Designing a minibinder against a rhodanese domain-containing protein

The target is a rhodanese domain-containing protein from Rhodobacterales.

Target sequence: MRYFLTLLLSIFLNLNVAHAQDIEIEVAQLKNLLGKNAVVIDIRREEEWKQTGVIFGSLLSTFFNKDGTANIDVFLSDLRESVSAEQKILLICRTGRRTKVATKFMRSNTEFKEVFSVIGGITEWKKQGFTTVSYP

Starting binder sequence: QDDDDDDDNDASEEEMMRRAFAAFRSSSSSSAESRKKRKEQRRQQRRWRELLLRYLAQRRQRRRRR

Co-folded model of the target and the binder:
């Protein structure tokens, strides 16, 4: 009886987010995962971290430069030093555009398979009333 | 705070993906420039860790005073 209920709940969650949840999560889900076996990575540029602050405990590693080029070698080196491939990796940027791309790239081309993009980015995080810490 | 249109010169998701693949394929190129960027990034991460440690120490101090 319990396995049937847990299976139905698992199926329901997959059906509701099958197209989006494979790569995206809401800021409320991010909030629930903080302090557990998940790593938040802010992939924005340093000037953006200074402007808004960052989520407490975030790894800060720029994926896309201002000129649009990507820092793949540096980004993956940072992750491999700090994150195991089994951990949930939660990517956040300003509004979710950059992280949607970065998540798809990582899932397809790297050993990191549990990668998610935070819908609405730091903008939505702050809109929901969650805090950031200052970055000097 | 401005919106996202400044970040990648209004590049589409497809163009951003192409740029990520291009960087990925060329990642074995010039090791000197890659080392400089990695050193700069590590310096930035170390500074962030120091600030985080100071923040945690300040919280611990406030708890003791209460």
């Amino acid at each position: 009886m319990r396995y049937f209920l847990t299976l139905l709940l698992s199926i329901f969650l997959n059906l509701n987010v099958a197209h989006a949840q494979d790569i995206e999560i809401e800021v409320a889900q991010l909030k629930n995962l903080l302090g557990k076996n998940a790593v938040v990575i802010d992939i924005r540029r340093e000037e953006e971290w200074k402007q808004t602050g960052v989520i407490f405990g975030s790894l800060l590693s720029t994926f896309f430069n201002k000129d649009g080029t990507a820092n793949i070698d540096v980004f993956l080196s940072d992750l491999r030093e700090s994150v195991s491939a089994e951990q949930k990796i939660l990517l956040i940027c300003r509004t979710g555009r950059r992280t949607k791309v970065a998540t798809k790239f990582m899932r397809s081309n790297t050993e990191f398979k549990e990668v998610f993009s935070v819908i609405g980015g730091i903008t939505e995080w702050k809109k929901q009333g969650f805090t950031t810490v200052s970055y000097p | 705070q401005d919106d996202d249109d400044d970040d990648d010169n209004d590049a589409s998701e497809e163009e951003m993906m192409r740029r990520a693949f291009a960087a990925f394929r060329s990642s074995s190129s010039s090791s000197a420039e890659s080392r400089k960027k990695r050193k700069e990034q590590r310096r930035q991460q170390r500074r962030w860790r120091e600030l985080l440690l100071r923040y945690l120490a300040q919280r611990r101090q406030r708890r003791r005073r209460r």

All structures and binding effects described here are computed predictions, not measurements.

1. With F21M, binding is expected to increase relative to the starting design. In the binder's second helix, Phe21 rests against target Phe105, whereas Met21 keeps that contact and also reaches target Asn109. A flexible hydrophobic chain probably follows this surface better than a rigid ring. The variant becomes the incumbent, the best design so far and the basis for the next substitution.

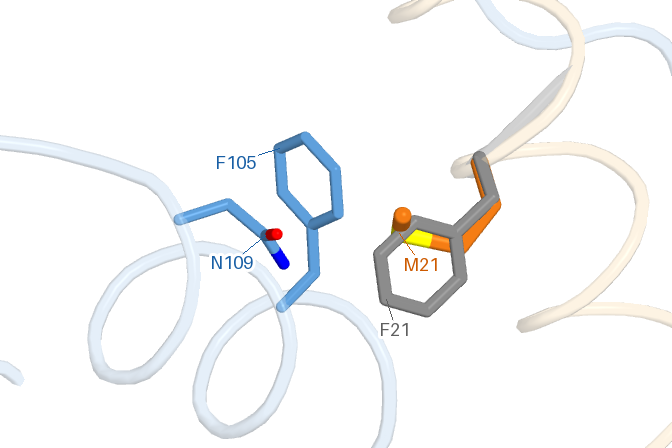
F21M beside target Phe105 and Asn109, with the old side chain gray, the new one orange and target residues blue. Each close-up shows one of several predicted models, with close polar atoms joined by dashes; the text goes by what most predictions agree on, which may be fewer bonds.

2. In the prediction, S12F with M17L appears to compromise binding severely. The binder's loop residue Ser12 only grazes target Arg97, while Met17, in its second helix, lies against target Val101, Lys104 and Phe105. The variant cannot be placed reliably on the target, so there are no new contacts to compare. Either a bulky ring in the loop or a branched replacement for methionine could be responsible. The incumbent stands.

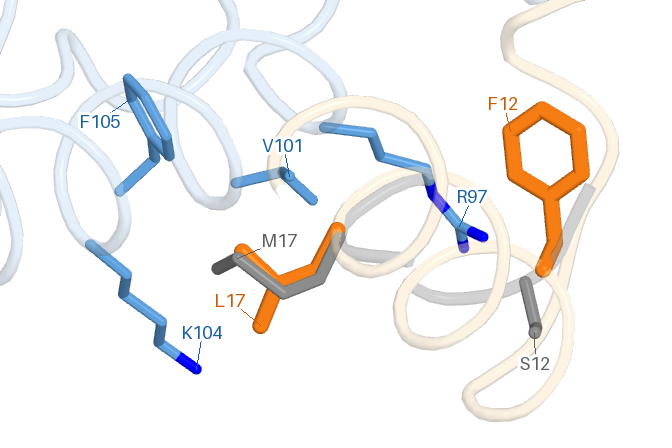
M17L and S12F, with target Arg97, Val101, Lys104 and Phe105.

3. The D2P variant brings neither gain nor loss in predicted binding. Neither aspartate nor proline makes a lasting target contact from this position in the binder's N-terminal loop, which may explain why removing a charge and restricting the backbone matter little. Asp2 stays.

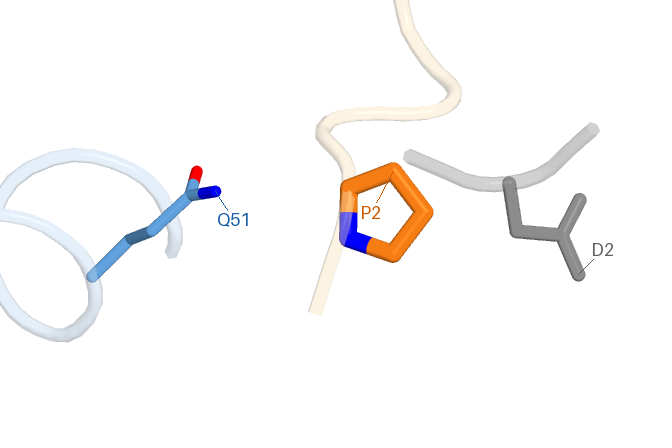
D2P, with target Gln51 and the old binder superimposed on the new pose.

4. If the binder takes on A11L and Q44R, its engagement with the target is predicted to be enhanced. In the binder's loop, Leu11 keeps alanine's backbone hydrogen bond to target Arg97 and adds packing against target Gly68. In its third helix, Gln44 hydrogen-bonds to target Glu46 and leans on Trp49, whereas Arg44 merely brushes target Tyr135. The added packing could explain the gain, but neither substitution is tested alone. Both enter the incumbent.

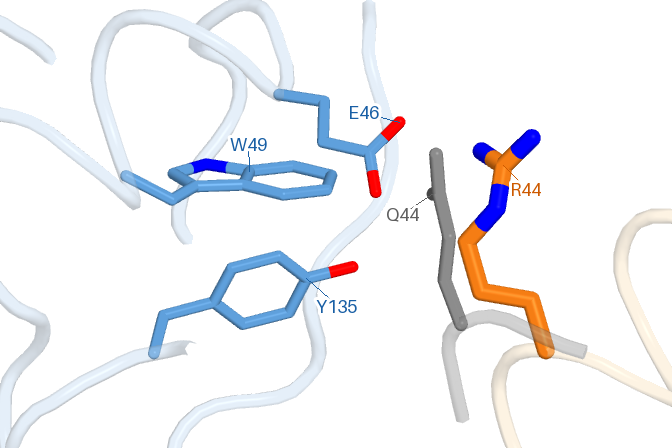
Q44R, with target Glu46, Trp49 and Tyr135.

5. With R19Q, binding is expected to stay level with the incumbent. Arg19, in the binder's second helix, hydrogen-bonds to the backbone of target Asp67; glutamine instead settles against target Gly68 and Thr69. The two ways of meeting this loop seem equivalent, and Arg19 is retained.

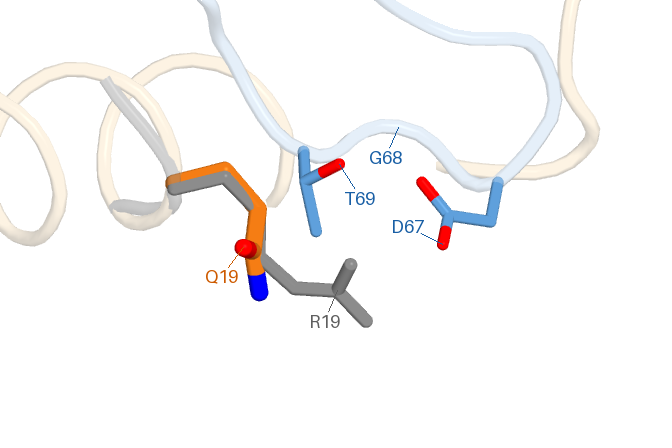
R19Q, with target Asp67, Gly68 and Thr69.

6. As modelled, A20S appears to be neutral. Ala20, in the binder's second helix, fits against target Phe63 and Phe105, while serine keeps only the Phe105 contact. Serine is probably small enough to be tolerated, although its hydroxyl offers little to an aromatic patch. The incumbent keeps alanine.

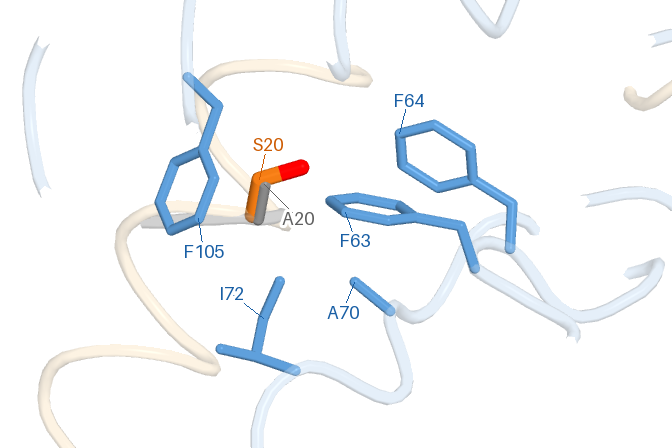
A20S, with target Phe63, Phe64, Ala70, Ile72 and Phe105.

7. The N9V variant is computed to bind about as well as the incumbent. Asn9, in the binder's first helix, hydrogen-bonds to target Arg97, and valine exchanges that bond for packing against target Phe64 and Arg98. The polar loss and nonpolar gain may cancel. The substitution is not adopted.

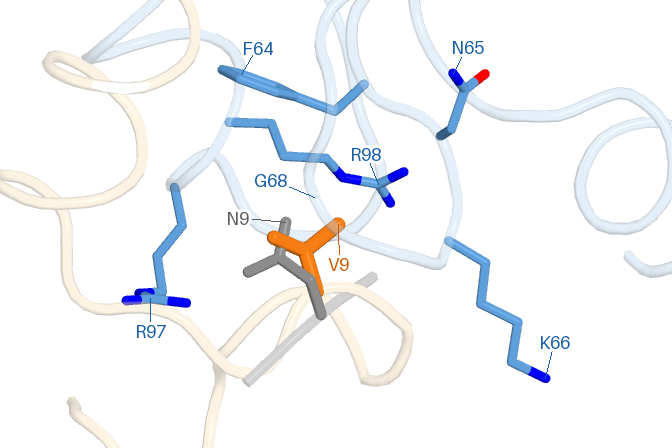
N9V, with target residues including Phe64, Arg97 and Arg98.

8. If the binder acquires D8N, S12D and F24Y, its predicted engagement is preserved. In its first helix, Asp8 forms salt bridges with target Arg97 and Arg98, while uncharged Asn8 holds no stable contact. Binder position 12 skims target Arg97 as either serine or aspartate. In the second helix, Tyr24 keeps phenylalanine's contacts with target Ile72, Leu76, Phe105 and Asn109, adding a hydrogen bond to the Asn109 backbone. Gains may offset losses, and none of the three is kept.

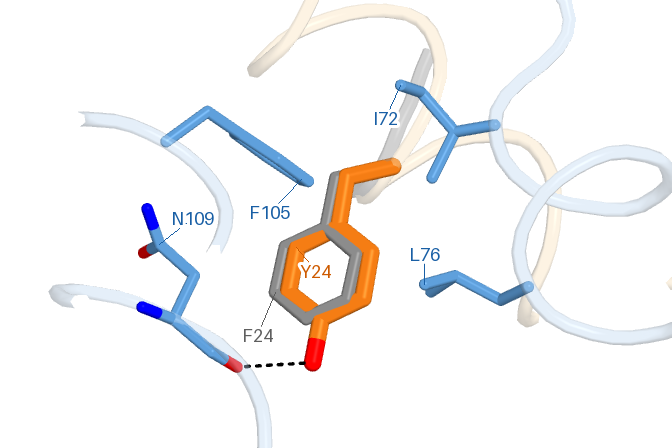
F24Y, with target Ile72, Leu76, Phe105 and Asn109.

9. Once R19Q and A57Q are combined, binding is expected to match the incumbent's. Binder Gln19 again trades the hydrogen bond to target Asp67 for contact with Gly68 and Thr69. Position 57, in the binder's third helix, has no persistent partner on the target before or after. The result agrees with R19Q alone, and the incumbent is unchanged.

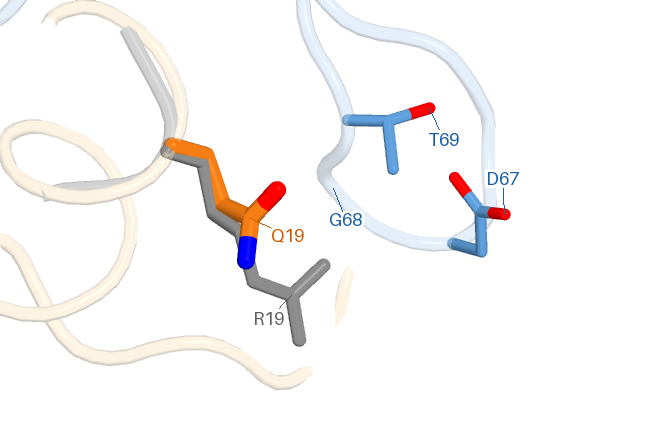
R19Q near target Asp67, Gly68 and Thr69.

10. In the prediction, D8V, M16L and F24L together appear neutral. Binder Val8 gives up aspartate's salt bridges but still touches target Arg98, and its backbone hydrogen-bonds to that of target Lys66. In the binder's second helix, Leu16 keeps methionine's contacts with target Phe64 and Val101 but loses Arg97 and Arg98. Binder Leu24 retains phenylalanine's partners except target Leu76. The new backbone bond may compensate for these losses. The set is not carried forward.

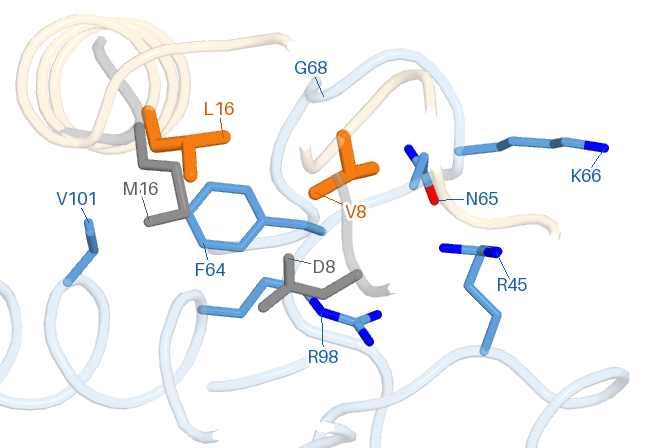
D8V and M16L, with target residues including Phe64, Lys66, Arg98 and Val101, and the old binder overlaid on the new pose.

11. The L11S, S29R and Q41K variant is predicted to bind worse and is dropped. Binder Ser11 keeps the backbone bond to target Arg97 but loses leucine's packing against Gly68. In another binder loop, Arg29 loses serine's faint contact with target Asp73. In the third helix, Gln41 hydrogen-bonds to target Asp78 and the Leu60 backbone, whereas lysine forms a salt bridge with Asp78 and a hydrogen bond to target Ser61. Lost packing or the cost of partly burying a charge may outweigh the new ion pair, but the effects cannot be separated.

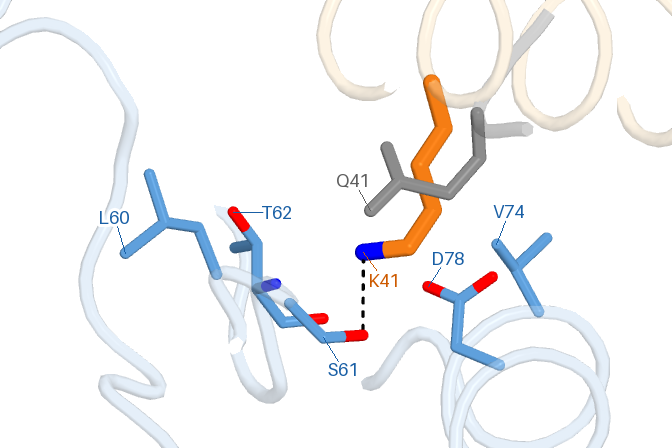
Q41K, with target Leu60, Ser61, Thr62, Val74 and Asp78.

12. If the binder takes on R19N, its modelled engagement will likely be preserved. Arginine bonds to the backbone of target Asp67, while the shorter asparagine touches neighboring Gly68 and bonds to its backbone instead. Together with R19Q, this suggests that the target loop accepts several polar partners. Arg19 remains.

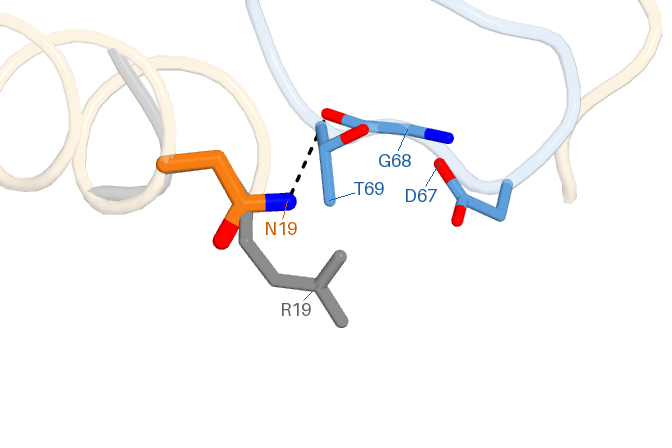
R19N, with target Asp67, Gly68 and Thr69.

13. With D8K, M21F and L52V, binding is expected to decrease relative to the incumbent. Binder Lys8 loses the salt bridges to target Arg97 and Arg98 and finds no replacement, plausibly because like charges repel. Binder Phe21 surrenders the contact with target Asn109, undoing the favorable substitution of variant 1. In the third helix, Val52 meets target Phe56 as leucine does. The first two substitutions are the likelier causes, although neither is isolated here. All three are discarded.

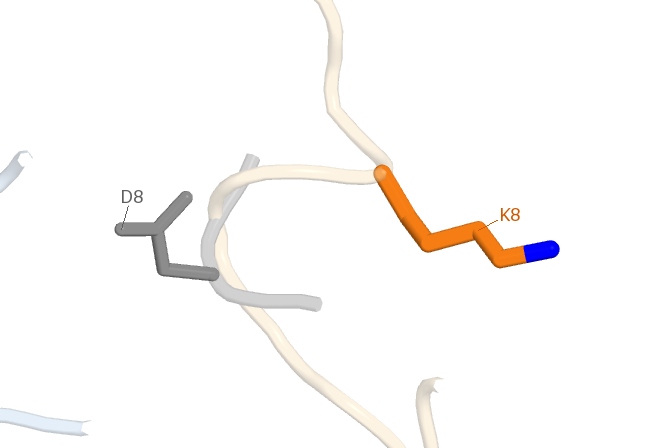
D8K, with the old binder superimposed on the new pose and no target residue near enough to draw.

14. As computed, Q41S appears to boost binding. Binder Ser41 keeps the hydrogen bond to target Asp78 while giving up glutamine's packing against Val74 and Asp78 and its bond to the target Leu60 backbone. Next door, binder Arg42 gains a hydrogen bond to target Ser77. The contacts do not fully explain the gain, but a short polar side chain may let the helix settle more comfortably than glutamine or lysine does. Ser41 joins the incumbent.

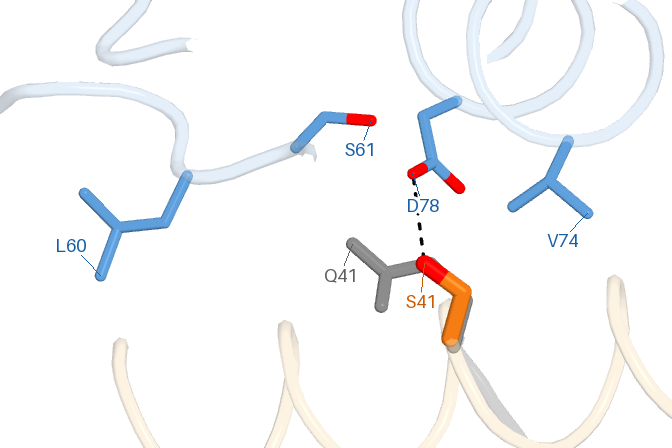
Q41S, with target Leu60, Ser61, Val74 and Asp78.

15. The D8V, M16L and Q45I variant is predicted to bind better and becomes the incumbent. Binder Val8 exchanges a salt bridge with target Arg98 for broader packing across Lys66, Gly68 and Arg98. Binder Leu16 again keeps only target Phe64 and Val101. In the third helix, Ile45 loses glutamine's bond to the target Leu60 backbone, stays against Leu59 and adds contact with Asp78. Since D8V and M16L also occur in neutral variant 10, Ile45 is a tempting explanation. However, that variant also differs at binder positions 24 and 41, so credit belongs to the combination.

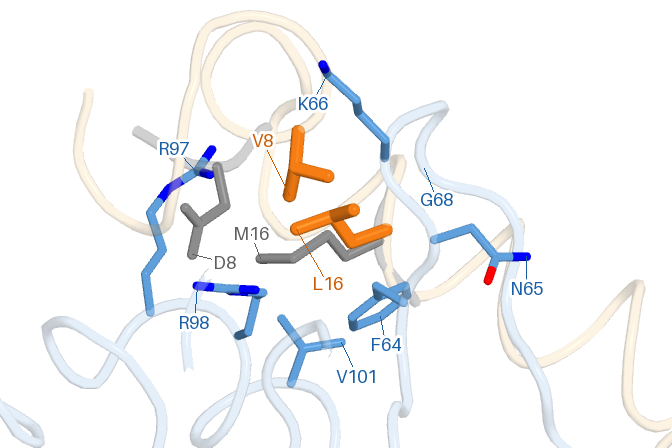
D8V and M16L, with target residues including Phe64, Lys66, Gly68, Arg98 and Val101, and the old binder overlaid on the new pose.

16. If the binder takes on R44I, its engagement is predicted to be impaired. In the incumbent, binder Arg44 now lies against target Trp49 and hydrogen-bonds to the Leu60 backbone. Isoleucine loses both interactions and only grazes target Tyr135. It probably lacks the reach and the polar tip that arginine and the original glutamine can offer here. Arg44 is retained.

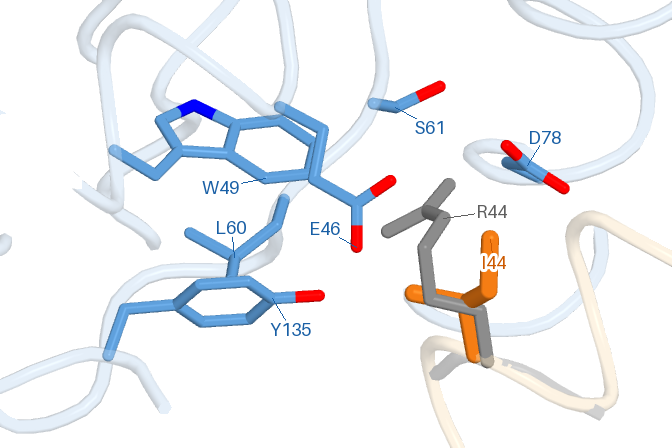
R44I, with target residues including Trp49, Leu60 and Tyr135.

17. With L51Y, binding is expected to remain level with the incumbent. Leucine and tyrosine both rest on target Pro136 from the binder's third helix, while binder Trp48 loses contact with target Val133. The larger ring seems to add nothing that leucine does not supply, and Leu51 stays.

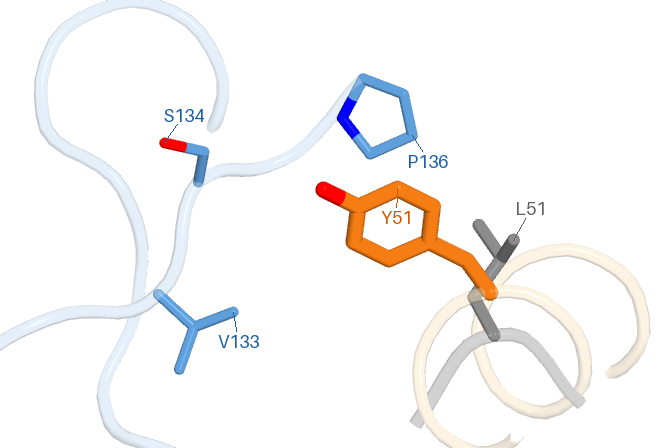
L51Y, with target Val133, Ser134 and Pro136.

The best design overall is variant 15, which carries D8V, A11L, M16L, F21M, Q41S, Q44R and Q45I. It is predicted to bind far better than the starting design, and its interface is modelled with confidence.

Final binder sequence: QDDDDDDVNDLSEEELMRRAMAAFRSSSSSSAESRKKRKESRRRIRRWRELLLRYLAQRRQRRRRR

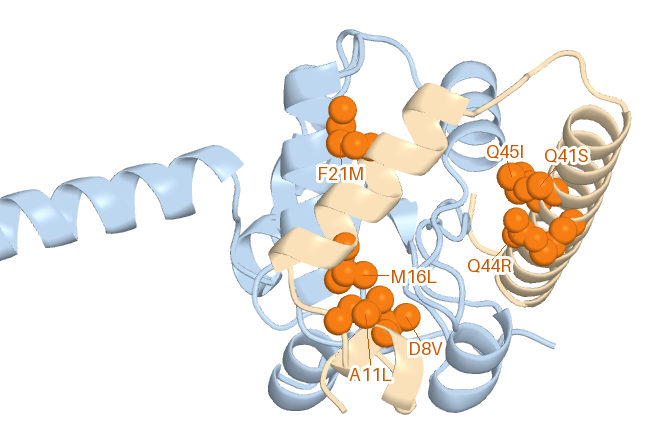
The whole final complex, with the target pale blue, the binder pale orange and side chains that differ from the start as orange spheres.

The predictions favor a binder that meets this target with two largely hydrophobic helical faces. On the second helix, Leu16, Met17, Ala20, Met21 and Phe24 cover target Phe63, Phe64, Ile72, Val101 and Phe105, with flexible methionine preferred to phenylalanine at position 21. At the edge, binder Glu13 pairs with target Lys100. Before this helix, binder Val8 packs against the target loop around Gly68, and the Leu11 backbone bonds to target Arg97; both nonpolar residues are supported only as parts of combinations.

On the third helix, the predictions favor a small hydrogen-bonding residue at position 41 facing target Asp78, and a long, polar-tipped one at 44 reaching target Trp49 and the Leu60 backbone. Binder Arg38 pairs with target Asp73, while the hydrophobic side chains of binder Ile45, Trp48, Leu51, Leu52, Tyr55 and Leu56 cover the surface around target Phe56, Leu59, Leu60 and Pro136. Binder positions 2, 9, 19 and 57 tolerate the substitutions tried without benefit. The predictions argue against isoleucine at 44 and, most strongly, S12F combined with M17L. Lysine at 8 or 41 also warrants caution, although each is seen only alongside other substitutions.